The binder covered a mostly helical patch and the neighbouring strand on a YCII-related domain-containing protein from Bacteroidota. That surface mixed exposed hydrophobic side chains with polar and charged ones.

Target sequence: MTQYLVTGTDFTTEGALDHRMAIRPQHIDMMKNLKESGNFLLGGAFLDEQGIMRGSSLVLQFETESDLQKWMSEEPYILNKVWETVDVKQYKIAQI

Starting binder, a nanobody (VHH) of 125 residues: EVQLVESGGRLVRTGGSLRLSCAASGYTFDDAIVGWFRQAPGKEREVVAAILWINDNTWYADSVKGRFTISRDNAKNTVYLQMNSLKPEDTAVYYCARIDFTKSGSSWTLRYFYWGQGTQVTVSS

The predicted pose of the binder on its target:
Amino acid sequence: MTQYLVTGTDFTTEGALDHRMAIRPQHIDMMKNLKESGNFLLGGAFLDEQGIMRGSSLVLQFETESDLQKWMSEEPYILNKVWETVDVKQYKIAQI
Amino acid sequence: EVQLVESGGRLVRTGGSLRLSCAASGYTFDDAIVGWFRQAPGKEREVVAAILWINDNTWYADSVKGRFTISRDNAKNTVYLQMNSLKPEDTAVYYCARIDFTKSGSSWTLRYFYWGQGTQVTVSS
């Protein structure tokens, strides 16, 4: 499988955290499904100085680029505009 | 300037059918995701259906699966939402949205989010 580092940053507008929290159950369900399929390796939220979630970092893996694009087309944080910016880069976890 | 124009929203009875259209102008789609969203009064906007332009992969919310069908016409740069077996719970303003990604090698970056003005769908009992 090819590994990808996904970085999403939230909007800076008022209500951004509330919106993230409203969509988060759907996002977590997506991550659980990816984990069951072996496609989820690691994920977490960026925190600001006050400990507030402001974005996400995920390490995902897929057999094909088409499978990655399918995930991108279904991700709740993308479809519901939780993330303002999204970067997806091919990635390699260091073996240590 | 990218513009998305929704049309086809109207009052229909429970069990009825309706087709919405979303016409795009200004740009043609590349690797875009195009979606239909809806917002009932006092509620957050929710995604209903989406289509990945490059290969026609479709996605549906559970609440509409089997009743709604998203499709596209490349020649007209238009996306459709066929809504069947309509329920009062489907009453909302329906929005078309476009999500663009720029690919560079094996990397993707979100480029744009565009919304239409919305079209009202009302389902009466």
């Amino acid at each position: 499988m090819t590994q990808y580092l996904v970085t999403g940053t939230d909007f800076t507008t008022e209500g951004a955290l509330d919106h993230r929290m409203a969509i988060r159950p759907q996002h977590i369900d997506m991550m659980k499904n990816l984990k069951e399929s072996g496609n989820f390796l690691l994920g977490g939220a960026f925190l600001d100085e006050q400990g507030i979630m402001r974005g996400s970092s995920l390490v995902l893996q897929f057999e094909t680029e088409s499978d990655l694009q399918k995930w991108m087309s279904e991700e709740p944080y993308i479809l519901n505009k939780v993330w303002e910016t999204v970067d997806v880069k091919q990635y390699k976890i260091a073996q240590i | 300037e990218v513009q998305l124009v929704e049309s086809g929203g109207r009052l229909v009875r429970t069990g009825g059918s309706l087709r919405l259209s979303c016409a795009a102008s200004g740009y043609t789609f590349d690797d875009a995701i195009v979606g239909w969203f809806r917002q009932a009064p006092g509620k957050e906007r929710e995604v209903v259906a989406a289509i990945l332009w490059i290969n026609d992969n479709t996605w549906y919310a559970d609440s509409v699966k089997g009743r709604f069908t998203i499709s596209r016409d490349n020649a007209k740069n238009t996306v459709y939402l066929q809504m069947n077996s309509l329920k009062p719970e489907d009453t909302a303003v329906y929005y078309c949205a476009r999500i663009d990604f720029t690919k560079s090698g094996s990397s993707w970056t979100l480029r744009y989010f565009y919304w239409g003005q919305g079209t009202q769908v009302t389902v009466s009992s």

Numbering runs sequentially along each chain and follows no antibody scheme. All structures were predicted, and every outcome was computed from them rather than measured. Each variant was made from the best design so far, called the incumbent.

## Variant 1: I99G

Against the target, I99G made for a far worse predicted binder. In CDR3, I99 had rested against the target's I78 and L79, and with glycine no reliable complex emerged. Removing the side chain probably left that hydrophobic patch uncovered.

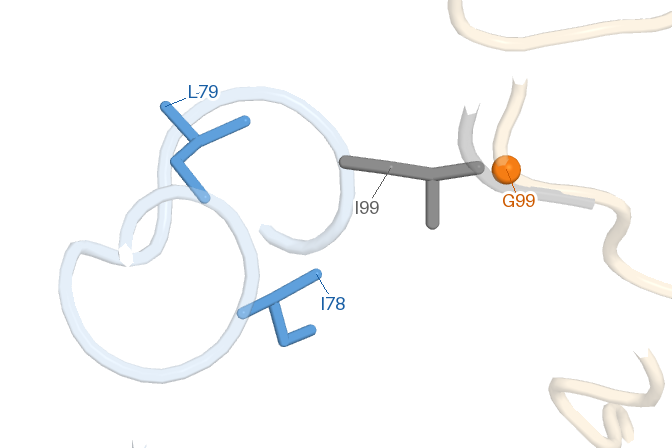
I99G beside target I78 and L79, with the old side chain gray, the new residue orange and target residues blue. These views use one predicted model apiece and draw its polar contacts as dashes; the text follows the consensus of the predictions, so the two can differ.

## Variant 2: L52Y

The thing to know about L52Y is that it strengthened the predicted interaction. This CDR2 leucine had touched target Q69 and S73. Tyrosine stayed against Q69, which gained a hydrogen bond from binder N55, while binder E44 lost its bond to target H19. A broad ring with a polar tip may suit this polar stretch of helix. The variant became the incumbent.

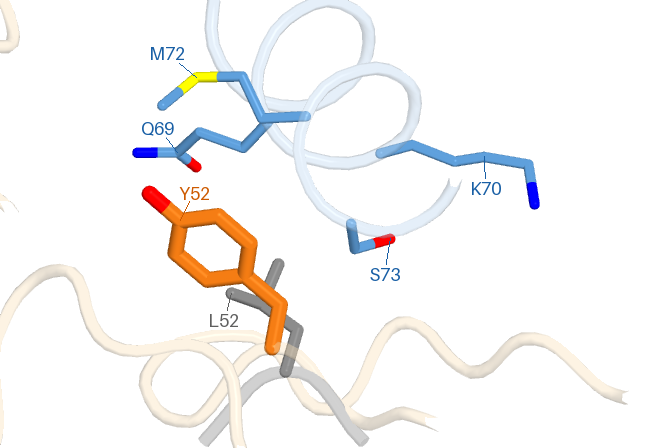
L52Y with target Q69, K70, M72 and S73.

## Variant 3: I54K

As a variant of the incumbent, I54K was predicted to be about equally effective. I54 in CDR2 had only grazed target Q69, and lysine found no lasting partner, suggesting a peripheral position. Isoleucine was retained.

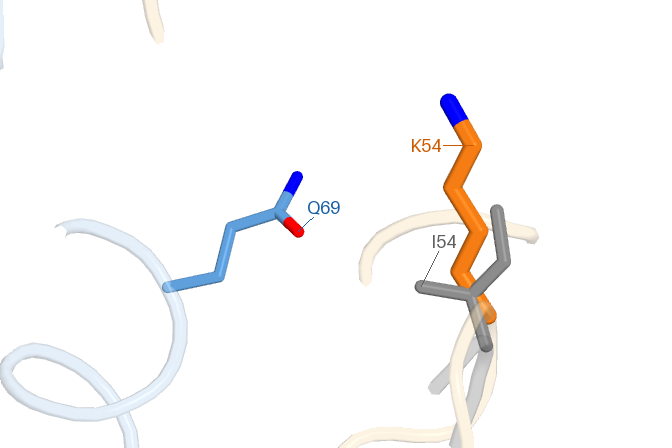
I54K near target Q69.

## Variant 4: F113K

F113K made for a much worse modelled binder. The CDR3 phenylalanine had lain against target K81, and the lysine variant could not be placed with confidence. Trading a ring for a positive charge beside another lysine plausibly cost packing and added repulsion.

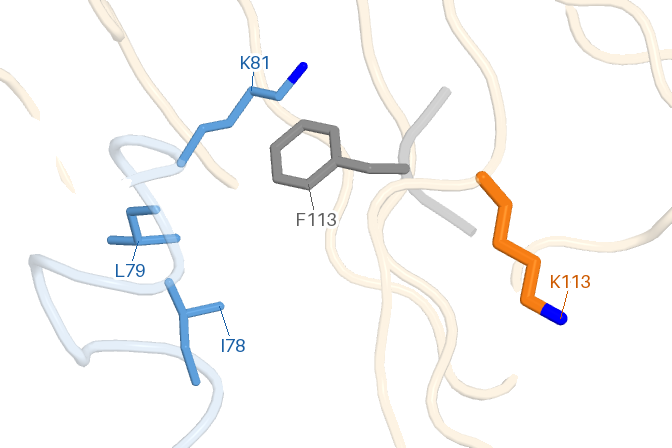
F113K with target I78, L79 and K81.

## Variant 5: W108F

W108F strengthened the computed interaction with the target. The CDR3 tryptophan had sat among target Y4, E65, L68, M72 and V88. Phenylalanine gave up Y4, added Q69 and kept the rest, including the main-chain hydrogen bond with V88. Binder S106 lost its main-chain bond to target Q90, but the smaller ring may have fitted the pocket more comfortably. The replacement was carried forward.

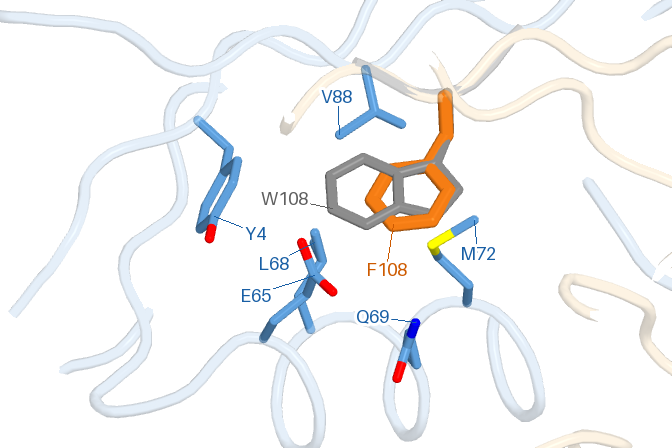
W108F among target Y4, E65, L68, Q69, M72 and V88.

## Variant 6: S107N

Compared with the incumbent, S107N was expected to bind about as well. Either residue at this CDR3 position leaned on target K89. Asparagine added a hydrogen bond to the backbone of target Q90, perhaps worth little where water competes. Serine stayed.

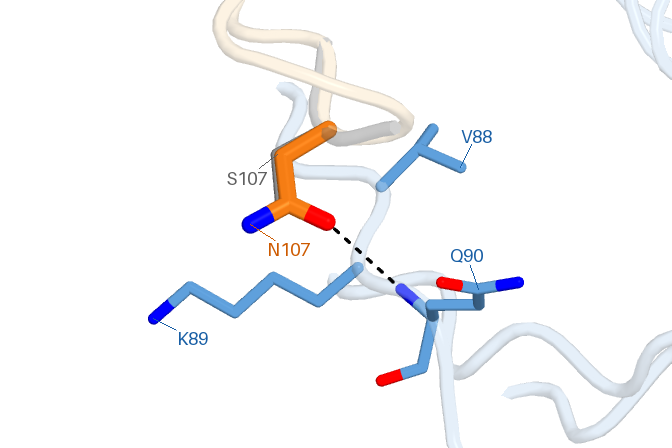
S107N beside target V88, K89 and Q90.

## Variant 7: Y52Q

Against the target, Y52Q made for a far poorer binder in the prediction. In this incumbent the tyrosine covered target Q69, M72 and S73, whereas glutamine yielded no dependable binding mode. A flexible amide apparently could not stand in for the ring's packing surface.

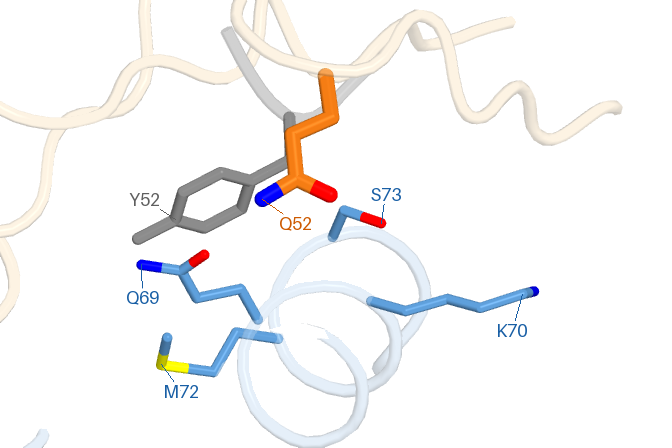
Y52Q with target Q69, K70, M72 and S73.

## Variant 8: W59N and T109A

Together, W59N and T109A strengthened the predicted interaction. In CDR2, asparagine kept tryptophan's contact with target E74 and added hydrogen bonds to the side chain and backbone of target S73. In CDR3, alanine lost threonine's hydrogen bond to target D87 and only brushed that residue and V86. This variant alone could not divide the credit. Both replacements entered the incumbent.

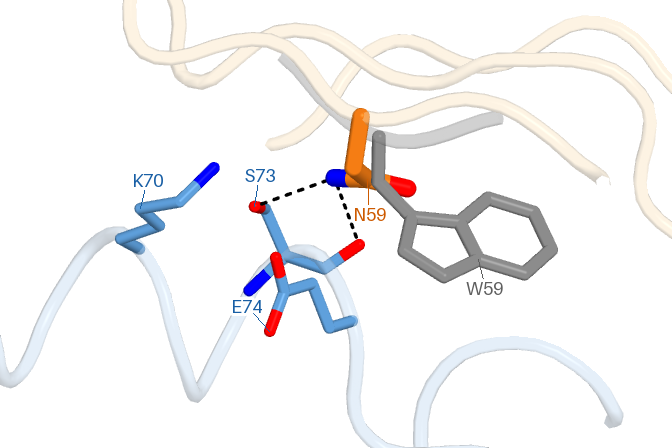
W59N beside target K70, S73 and E74.

## Variant 9: A50T and Y52S

The variant carrying A50T and Y52S was a far weaker predicted binder than the incumbent. In CDR2, A50 had hardly reached target S73, while threonine met target L79. Serine lost tyrosine's packing on target Q69 and merely skimmed S73.

Binder W115 gained contact with target K81, but binder I33, V47 and N55 lost their contacts with target M72, L79 and Q69, respectively. Losing the ring probably hurt, though threonine may have contributed.

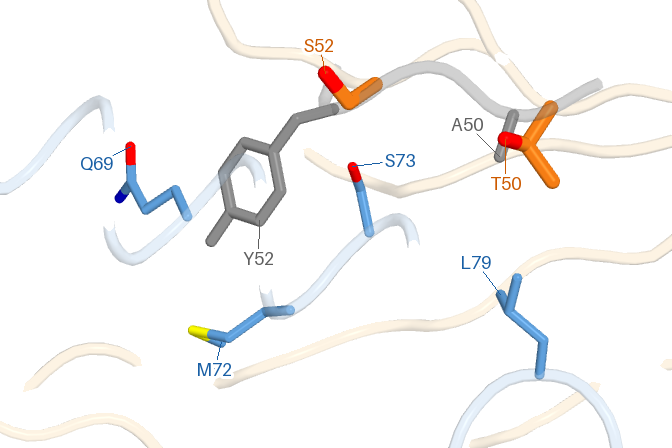
Y52S and A50T with target Q69, M72, S73 and L79.

## Variant 10: Y52Q and A109K

Y52Q with A109K made for a much worse computed binder. Glutamine still met target Q69 and S73, and lysine, like alanine, scarcely reached target V86 and D87. However, binder I33, N55 and N57 lost their respective contacts with target M72, Q69 and the S66 backbone, while binder E44 and W115 picked up target H19 and K81. Given variant 7, Y52Q could have accounted for the decline by itself.

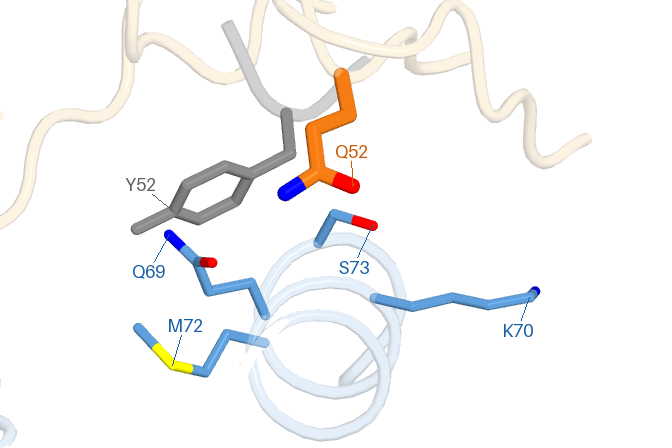
Y52Q near target Q69, K70, M72 and S73.

## Variant 11: F113L

The thing to know about F113L is that it sharply weakened the modelled interaction. With the ring that lay on target K81 gone, no convincing complex was found. Leucine is uncharged and hydrophobic, so the position seemed to need aromatic shape as well.

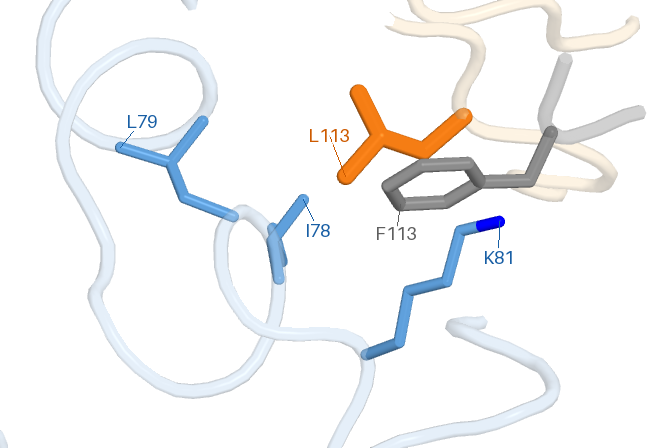
F113L with target I78, L79 and K81.

## Variant 12: A50I

As a variant of the incumbent, A50I was predicted to bind far more weakly. Alanine had made only glancing contact with target S73, and isoleucine left the binder's placement uncertain. There may be little room here for a branched side chain, which would also fit variant 9.

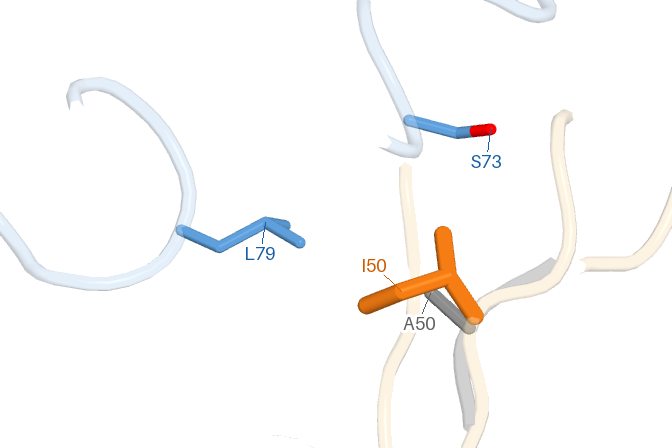
A50I laid onto the earlier design's pose, with target S73 and L79.

## Variant 13: S107N

On the newer incumbent, S107N made for an essentially unchanged predicted binder. Asparagine again preserved the contact with target K89 and bonded to the backbone of target Q90, to no evident benefit. It was not adopted.

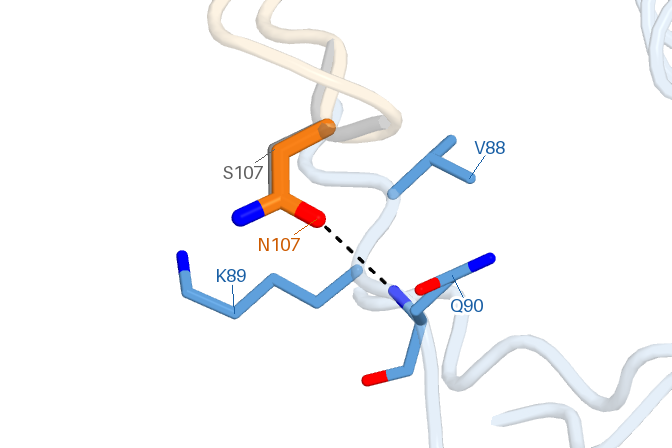
S107N with target V88, K89 and Q90.

## Variant 14: F113W

F113W greatly weakened the computed interaction. Tryptophan kept phenylalanine's contact with target K81 and also reached target L79, so the contacts did not explain the loss. The larger ring may have been hard to accommodate.

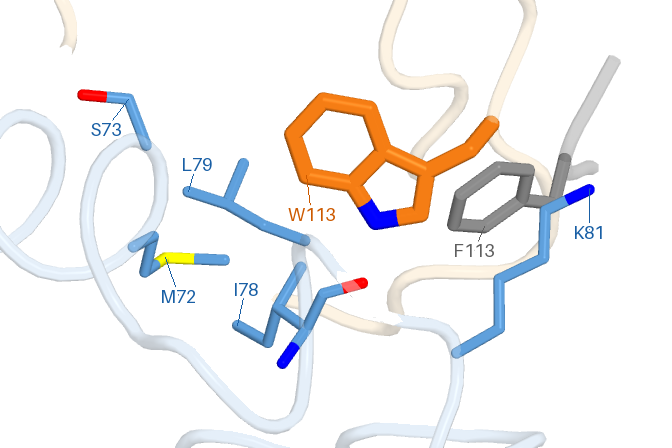
F113W among target M72, S73, I78, L79 and K81.

## Variant 15: F108Y

Relative to the incumbent, F108Y was a far weaker binder in the prediction. Phenylalanine had nestled among target E65, L68, Q69, M72 and V88, but tyrosine gave no trustworthy arrangement. Since the bulkier tryptophan had been tolerated, a hydroxyl pointing into a largely nonpolar pocket was a likelier cause than overall size.

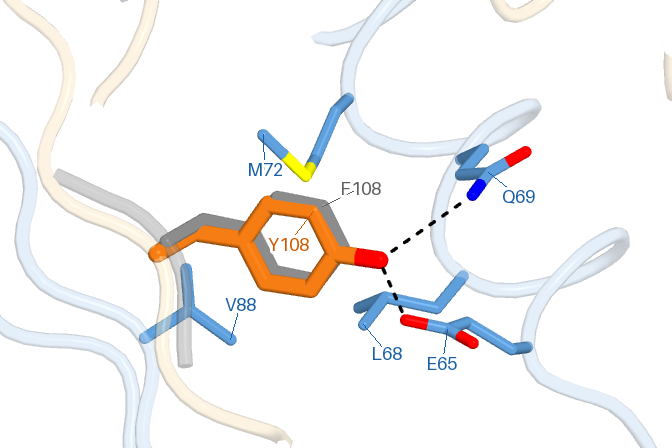
F108Y among target E65, L68, Q69, M72 and V88.

## Variant 16: N59W

Against the target, N59W made for a far worse modelled binder. Tryptophan still hydrogen-bonded to target S73 but lost asparagine's bond to its backbone, and lay on target Q69, K70 and S73 instead of E74. Binder N55 and N57 lost their hydrogen bonds to target Q69 and S66. Because binder A109 remained, this reversal pointed to W59N as the useful part of variant 8.

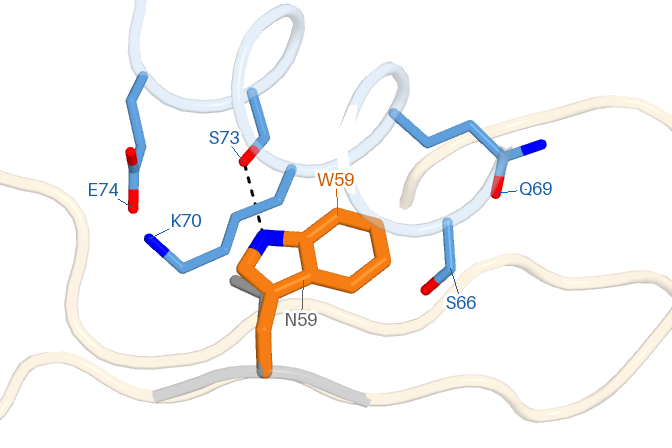
N59W with the old binder laid onto the new pose, beside target S66, Q69, K70, S73 and E74.

## Variant 17: F108T

The point about F108T is that it severely weakened the predicted interaction. Phenylalanine had filled the space by target L68, M72 and V88, and with threonine the complex could not be modelled reliably. A short polar side chain presumably left the pocket empty.

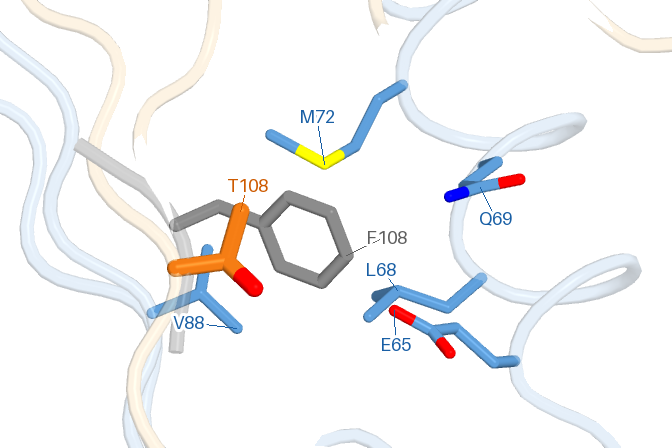
F108T among target E65, L68, Q69, M72 and V88.

## Variant 18: F101V

As a variant of the incumbent, F101V was expected to bind much more weakly. This CDR3 ring had bridged target M72 in the helix and V86 in the strand. Valine produced no well-defined complex, probably because it was too short to span them.

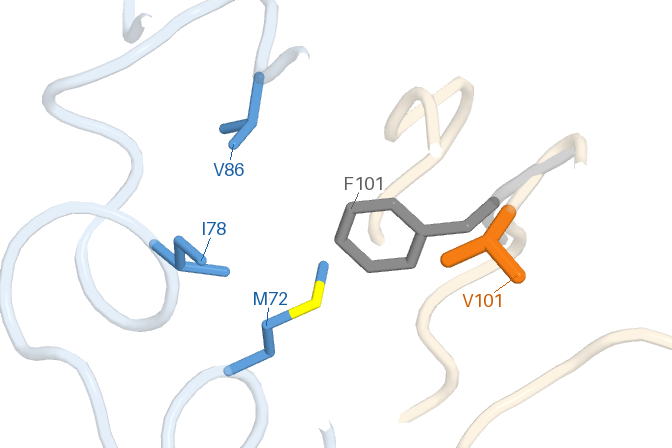
F101V with target M72, I78 and V86.

## The final design and what the target favored

The best design was variant 8, which carried L52Y, W59N, W108F and T109A and was predicted to bind far better than the start.

Final sequence: EVQLVESGGRLVRTGGSLRLSCAASGYTFDDAIVGWFRQAPGKEREVVAAIYWINDNTNYADSVKGRFTISRDNAKNTVYLQMNSLKPEDTAVYYCARIDFTKSGSSFALRYFYWGQGTQVTVSS

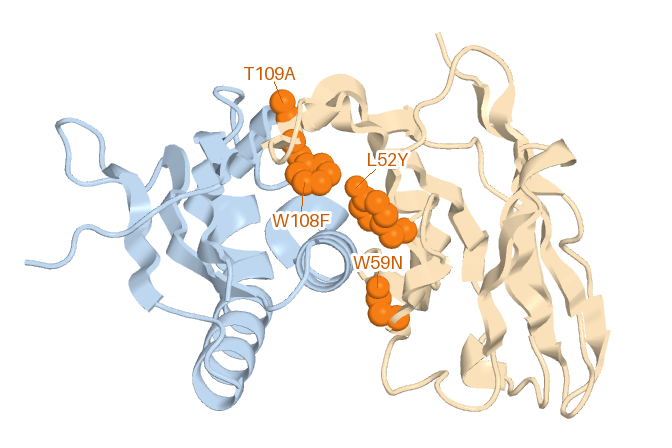
The whole final complex, with the target pale blue, the binder pale orange and the side chains that differ from the start as orange spheres.

The predictions favored a CDR3 that paired its backbone with the target's strand, through binder F108 and L110, and covered the nearby hydrophobic surface. Phenylalanine did best at binder 108, against target L68, M72 and V88, and at binder 113, against target K81. Binder I99 and F101 appeared to need their hydrophobic bulk, although each was tested with only one replacement.

Along the target's helix, the predictions favored tyrosine at binder 52 over target Q69 and S73, a compact hydrogen-bonding asparagine at binder 59, and a small alanine at binder 50. The replacements tried at binder 54 and 107 made little difference. The changes to avoid in the binder were shrinking 99 or 101, adding bulk at 50 or 59, putting a ringless polar residue at 52 or a hydroxyl at 108, and exchanging F113 for a charged, aliphatic or larger side chain.